# Fitting a nanobody to a surface of mixed chemistry

How does a binder cover a surface where charged and oily side chains lie side by side? Burying hydrophobic groups is usually rewarded, but taking water away from a charge is costly unless a polar partner steps in. That was the problem posed by a patch of strands and loops on our target, an organic solvent tolerance-like N-terminal domain-containing protein from Pectobacteriaceae.

The target sequence was: MKKGLFFLLAFMSMNVSAECWVVNNIKGQAAYNENSYQFKDSRLLEGDIHLTIAEGNISIKQNGTLYGEGMKFIPVSKNAIIGTDRSFGDTMIDSWAITKENKVLFSRINLSKDTPEMNSTTALVGDVIGKC

The starting nanobody was: QVQLVESGGGLVQAGGSLRLSCAASGSFSSVVAMGWYRQAPGKQREVVATSTYKGKTKYADSVKGRFTISRDNDKNTVDLQMNNLKPEDTADYYCRAAIKEIFGFLTAYWGQGTQVTVSS

A model of the two together, with the target as the first chain:
Amino acid sequence: MKKGLFFLLAFMSMNVSAECWVVNNIKGQAAYNENSYQFKDSRLLEGDIHLTIAEGNISIKQNGTLYGEGMKFIPVSKNAIIGTDRSFGDTMIDSWAITKENKVLFSRINLSKDTPEMNSTTALVGDVIGKC
Amino acid sequence: QVQLVESGGGLVQAGGSLRLSCAASGSFSSVVAMGWYRQAPGKQREVVATSTYKGKTKYADSVKGRFTISRDNDKNTVDLQMNNLKPEDTADYYCRAAIKEIFGFLTAYWGQGTQVTVSS
Repeated sequence: MKKGLFFLLAFMSMNVSAECWVVNNIKGQAAYNENSYQFKDSRLLEGDIHLTIAEGNISIKQNGTLYGEGMKFIPVSKNAIIGTDRSFGDTMIDSWAITKENKVLFSRINLSKDTPEMNSTTALVGDVIGKC
Repeated sequence: QVQLVESGGGLVQAGGSLRLSCAASGSFSSVVAMGWYRQAPGKQREVVATSTYKGKTKYADSVKGRFTISRDNDKNTVDLQMNNLKPEDTADYYCRAAIKEIFGFLTAYWGQGTQVTVSS
């Protein structure tokens, strides 16, 4: 009992992991077919996003809710992921990365067979404001 | 800030009908597409029907001729009229919407689902 109890308590010790980041202020530019692929300002909605990158556990959450649910992410490295979504006949390709300078990088390519006016390329940058 | 709210699920006998409705609310620029997906116990979620804002519709083969999707662009709603229901239509039904948000970002949202049970 004594060794098992101390072992369980040691597993409860806090580790700061590079696997979960709190990010916000994600903005940049997007070019949509509907405006002749002219780059215009684009940003994610305000609020903190929790980006988790761990083996077998990749998630993007805002206010406790999965953001971009249905996207299938795979890790490219410990701090970068790529995901795809084929819903609505679309091909959506997202990438997320965390830099050493505490920035979050986001890119998207969207090709929509049924709504080609939404064909687009997006590049956004945001801030890492903490770990989770 | 975008929410999708489904309604209209329930228990129905085989051969019966149900009408599902989904409304998008919140702050956004446009609703590009809406649709219905379903997930039966132990199975993967599958597309049932989709509709674009220009009125292009698509149906899964298993529901074609029995289900009709329709949109109301003024209310930002999508309905699914389900006729001649079969026990194999039993599932949780989910609304999904592709929404261009006020700041120009395209995001997909899911509703929380509504259960449809078709008894034999």

All structures here were predicted and all outcomes computed from their interfaces, with nothing measured. Residues are numbered sequentially along each chain, without an antibody numbering scheme. Each design was compared with the parent sequence, meaning the best one up to that point.

## 1. Arg96→Tyr and Ala98→Tyr

We began in CDR3 with Arg96→Tyr and Ala98→Tyr, which together ranked about level with the parent sequence. Arg96 had formed a salt bridge with target Asp85, hydrogen-bonded to Ser87 and leaned against Phe88. Tyr96 kept only the Phe88 contact, while Tyr98 rested against target Phe88 and Asp90. Added packing may have offset the lost polar bonds, and neither replacement was kept.

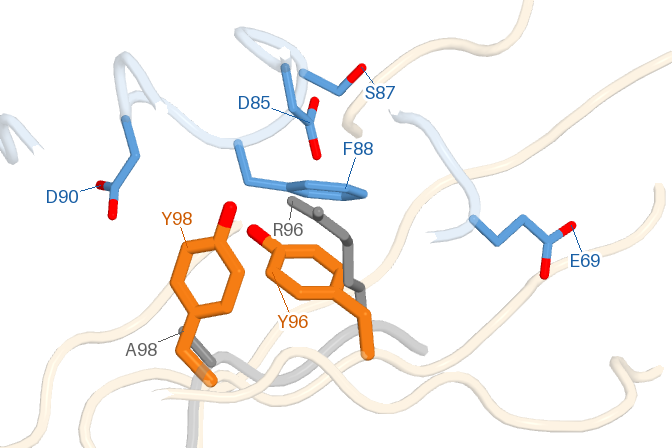
Arg96→Tyr and Ala98→Tyr are shown with old side chains in gray, new ones in orange, and target Glu69, Asp85, Ser87, Phe88 and Asp90 in blue. In every panel, a dashed line is a polar contact in that particular model; some don't hold up in repeat predictions, and the text doesn't count them.

## 2. Lys56→Val and Arg96→Tyr

Pairing Arg96→Tyr with Lys56→Val in CDR2 left the modelled interface about as good as before. Valine gave up the lysine's packing and salt bridge with target Asp114, and Tyr96 again touched only target Phe88. Apparently neither original salt bridge was essential. The parent sequence stayed.

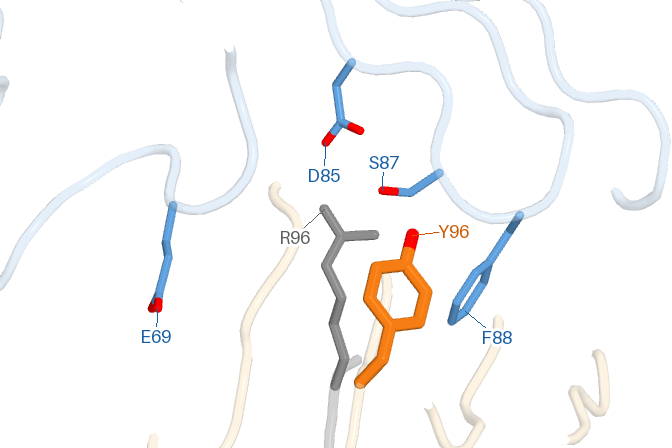
Arg96→Tyr is shown beside target Glu69, Asp85, Ser87 and Phe88.

## 3. Arg96→Lys

On its own, Arg96→Lys was computed to be roughly neutral and was not retained. Lysine preserved the positive charge, the hydrogen bond to target Ser87 and the contact with Phe88, but no longer paired with Asp85.

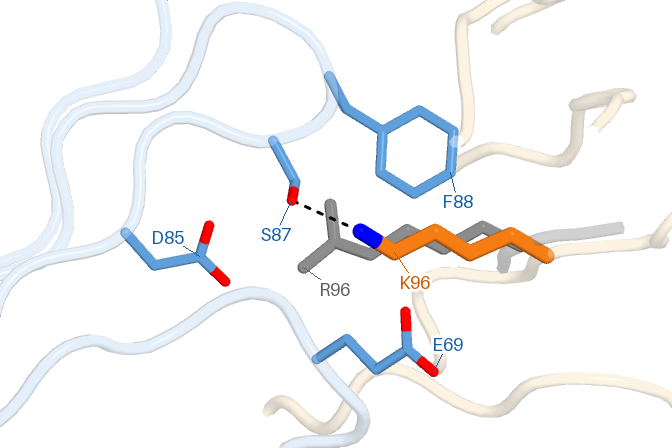
Target Glu69, Asp85, Ser87 and Phe88 are drawn around Arg96→Lys.

## 4. Lys100→Tyr and Phe103→Gln

The CDR3 replacements Lys100→Tyr and Phe103→Gln ranked worse and were dropped. Lys100 had lain against target Tyr32 and Met118 while pairing with Glu34. Phe103 had touched target Arg43 and Leu45, with a backbone-to-backbone hydrogen bond to Arg43. The variant could not be placed reliably on the target, and this design alone could not tell us which replacement was responsible.

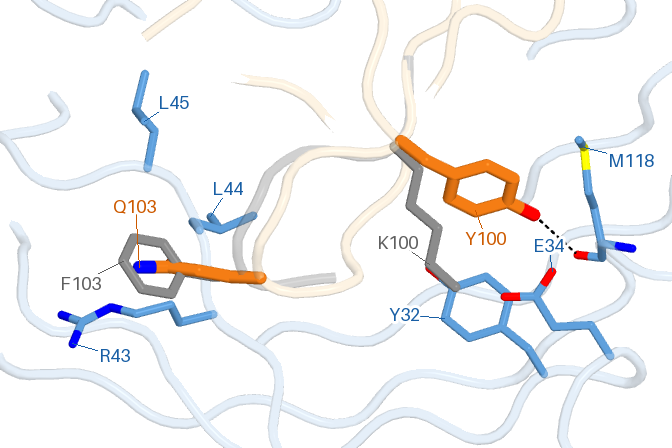
Lys100→Tyr and Phe103→Gln appear with target Tyr32, Glu34, Arg43, Leu44, Leu45 and Met118.

## 5. Arg96→Ser and Ala97→Gly

With Arg96→Ser and Ala97→Gly, the ranking hardly moved, so the parent sequence stood. Serine still touched target Phe88 but lost the bonds to Asp85 and Ser87, while binder position 97 only grazed that ring before and after. Position 96 thus seemed to accept very different side chains.

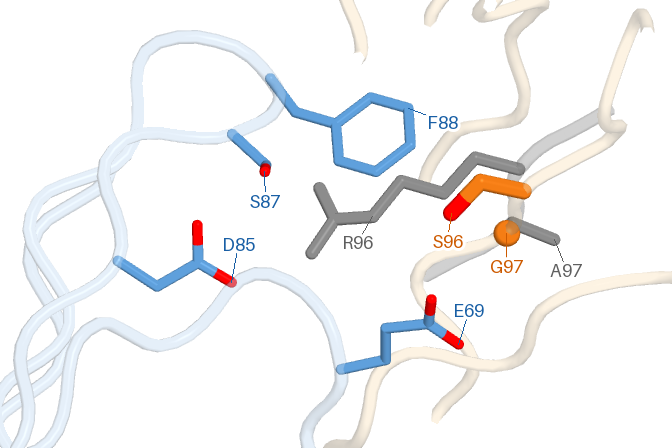
Arg96→Ser and Ala97→Gly are shown near target Glu69, Asp85, Ser87 and Phe88.

## 6. Lys100→Ser

The single replacement Lys100→Ser was computed to be unfavorable and was discarded. No dependable binding geometry emerged, so there were no new contacts to inspect. Together with the tyrosine variant, this suggested that lysine's flexible hydrocarbon stem and charged tip suited the target's Tyr32, Met118 and Glu34.

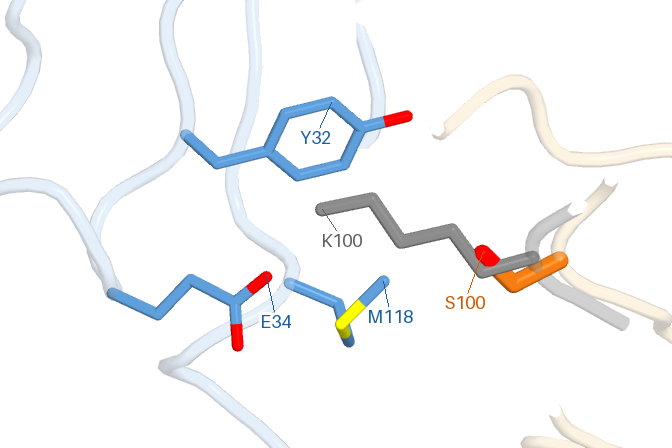
Lys100→Ser is drawn with target Tyr32, Glu34 and Met118.

## 7. Tyr109→Trp

At the end of CDR3, Tyr109→Trp ranked about the same and was not adopted. Tyrosine had skimmed target Leu45, and tryptophan merely brushed target Gln62. The backbone hydrogen bond between binder Phe103 and target Arg43 also disappeared, without an evident penalty.

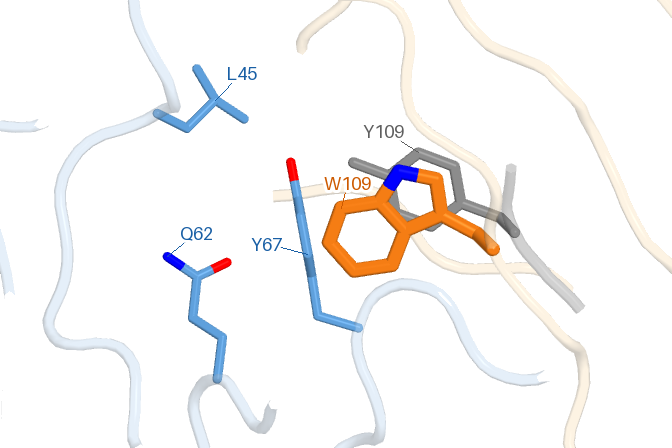
Tyr109→Trp appears alongside target Leu45, Gln62 and Tyr67.

## 8. Ala98→Gly

The Ala98→Gly design was expected to bind about as well as the parent sequence, which remained in place. Removing the methyl group ended a marginal contact with target Phe88 that had probably contributed little.

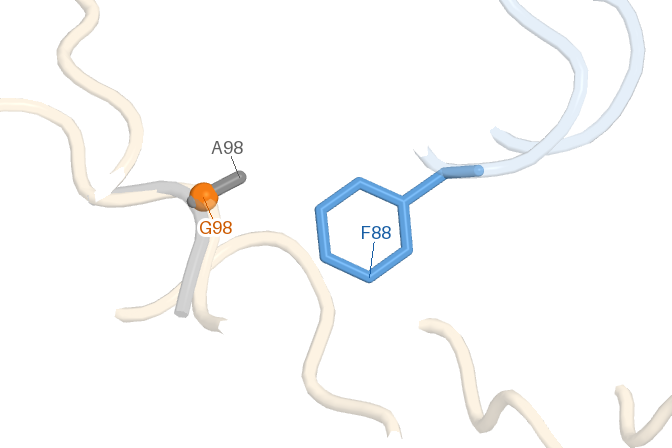
Ala98→Gly is shown next to target Phe88.

## 9. Ala98→Pro and Gly104→Ala

When Ala98→Pro was combined with Gly104→Ala, the modelled interface deteriorated, and both were set aside. Ala98 had lightly touched target Phe88, and the Gly104 backbone had hydrogen-bonded to target Tyr32. The variant's placement was uncertain. Proline restricts the backbone, and alanine needs more room than glycine, so either could have disturbed CDR3.

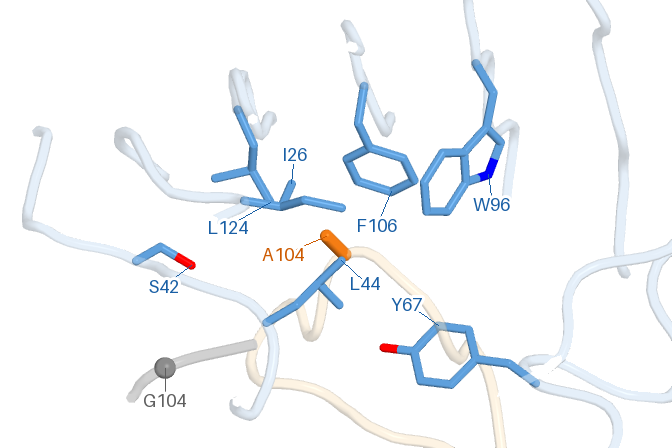
Gly104→Ala, overlaid on the parent sequence's pose, is shown among target Ile26, Ser42, Leu44, Tyr67, Trp96, Phe106 and Leu124.

## 10. Glu101→Arg

The CDR3 replacement Glu101→Arg ranked better, and this design became the parent sequence. Arginine kept the contact with target Leu45 and added a salt bridge to Glu46. Putting a positive charge in place of a negative one near that carboxylate plausibly explained the gain.

Other contacts adjusted too. Binder Tyr37 gained a hydrogen bond to target Ser87, the binder's Gly104 backbone bonded to target Ser42, and binder Phe105 took over from Phe103 in resting against target Arg43.

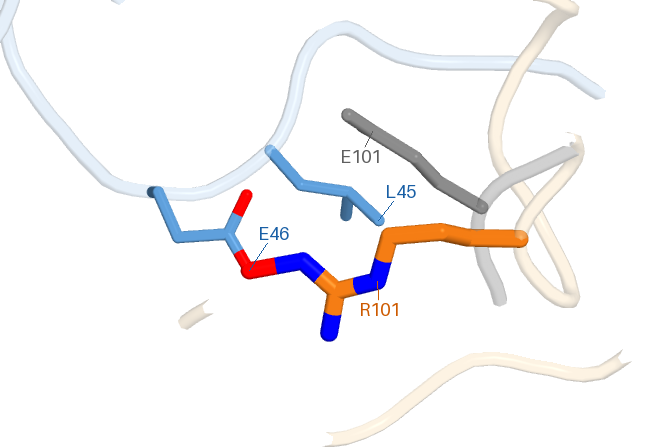
Glu101→Arg is drawn with target Leu45 and Glu46.

## 11. Thr52→Ser

In CDR2, Thr52→Ser was expected to give a weaker binder and was not kept. Threonine had nestled against target Thr115, whereas serine made only glancing contact with Asp114. Both side chains carry a hydroxyl, so the missing methyl group was the likely cause.

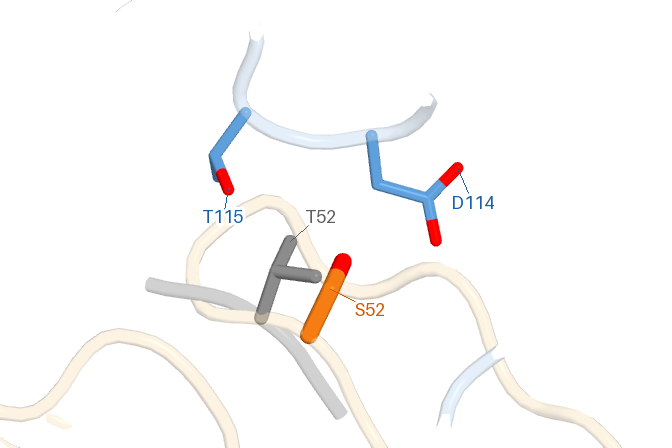
Thr52→Ser appears beside target Asp114 and Thr115.

## 12. Lys56→Ser and Leu106→Tyr

Together, Lys56→Ser in CDR2 and Leu106→Tyr in CDR3 ranked far worse and were rejected. Serine lost the lysine's hold on target Asp114. Tyrosine retained leucine's backbone hydrogen bonds to target Tyr32 and Arg108 and its contact with Met118, while also pressing against Tyr32 and Asn110.

The whole nanobody shifted, making new contacts but separating binder Val32, Tyr37 and Thr50 from target Thr115, Ser87 and Phe88, respectively. Since losing Lys56 had been tolerated in design 2, the bulky tyrosine was the likelier cause, although it was never tested alone.

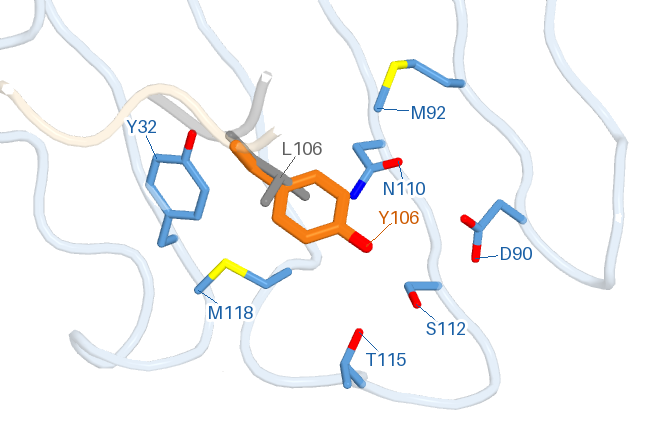
Leu106→Tyr is shown among target Tyr32, Asp90, Met92, Asn110, Ser112, Thr115 and Met118.

## 13. Phe103→Gln and Leu106→Gln

With Phe103→Gln and Leu106→Gln in CDR3, the modelled interface improved, and both joined Arg101 in the parent sequence. Gln103 preserved the backbone bond to target Arg43. Gln106 kept the backbone bonds to target Tyr32 and Arg108, and exchanged leucine's contact with Met118 for a hydrogen bond to Asp90.

Elsewhere, binder Arg96 and Thr107 gained hydrogen bonds to target Ser87 and Glu69, respectively, while some packing against target Tyr67 and Glu69 was lost. An amide may have suited the acidic neighborhood better than leucine did, but the credit belonged to the pair.

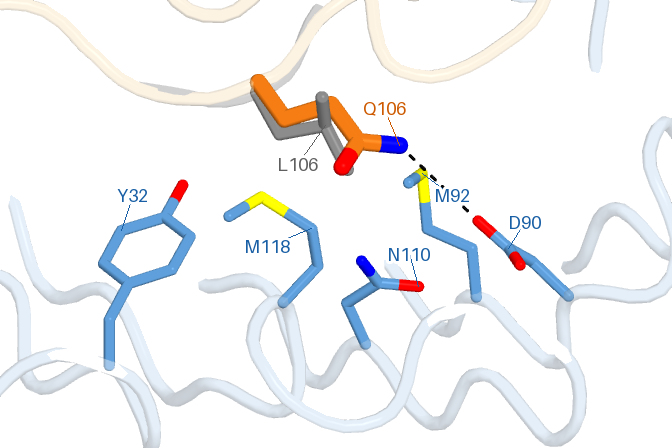
Leu106→Gln is shown among target Tyr32, Asp90, Met92, Asn110 and Met118.

## 14. Lys54→Leu and Ile102→Trp

Combining Lys54→Leu in CDR2 with Ile102→Trp in CDR3 was computed to be strongly unfavorable, and neither was carried forward. Lys54 had formed a salt bridge with target Glu117, while Ile102 had scarcely reached target Leu45. The prediction offered no trustworthy arrangement for the variant, leaving the lost charge and the added bulk as possible explanations.

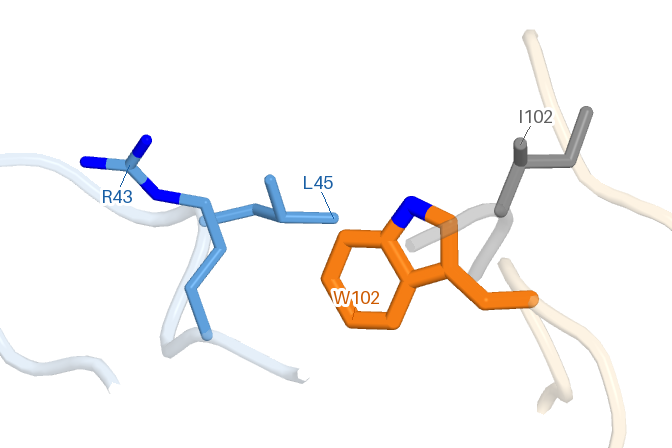
Ile102→Trp, overlaid on the parent sequence's pose, appears with target Arg43 and Leu45.

## 15. Ala33→Leu

The CDR1 replacement Ala33→Leu was expected to make a much weaker binder and was discarded. Alanine had sat against target Phe88, yet leucine found no lasting contact. Binder Lys54, Arg96 and Ala98 also lost interactions with target Glu117, Ser87 and Phe88, respectively. The larger side chain probably did not fit and unsettled its neighbors.

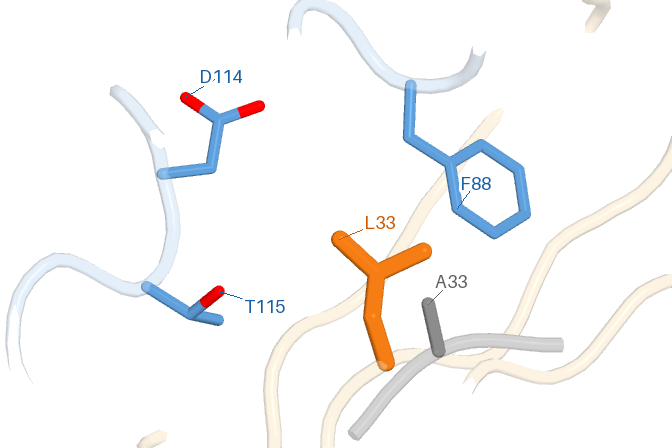
Ala33→Leu is drawn near target Phe88, Asp114 and Thr115.

## What this target wanted from a binder

The best sequence overall was design 13, which carried Glu101→Arg, Phe103→Gln and Leu106→Gln. It ranked far better than the starting nanobody, and its interface was predicted with confidence.

Its sequence was: QVQLVESGGGLVQAGGSLRLSCAASGSFSSVVAMGWYRQAPGKQREVVATSTYKGKTKYADSVKGRFTISRDNDKNTVDLQMNNLKPEDTADYYCRAAIKRIQGFQTAYWGQGTQVTVSS

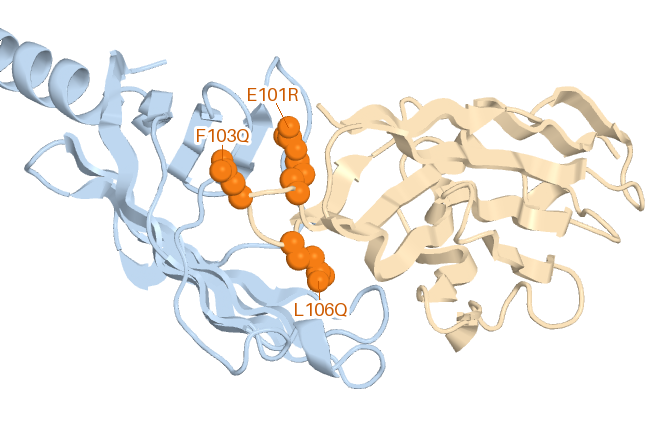
The whole final complex is shown with the target in pale blue, the binder in pale orange, and side chains that differ from the start as orange spheres.

CDR3 carried much of the modelled interface. Binder Phe105, which was never varied, lay against a largely hydrophobic target patch including Leu44, Phe106 and Leu124, flanked by backbone hydrogen bonds from binder positions 103, 104 and 106. Around that core, the predictions favored polar partners: arginine at 101 facing target Glu46, and glutamines at 103 and 106 as a pair, the latter reaching target Asp90.

They also favored keeping a small alanine at binder position 33 against target Phe88, threonine at 52, and lysine at 100 beside target Tyr32. Support for binder Gly104, and for Lys54 opposite target Glu117, was less direct because each was changed only in a pair. Binder positions 96 and 109 tolerated the replacements tried without benefiting.

The predictions argued against trimming binder Thr52 or Lys100 to serine and against enlarging Ala33. More tentatively, they disfavored proline at 98 and large aromatic rings at 102 or 106. Overall, they favored matching the target's acidic loops with suitable polar groups while preserving the existing fit.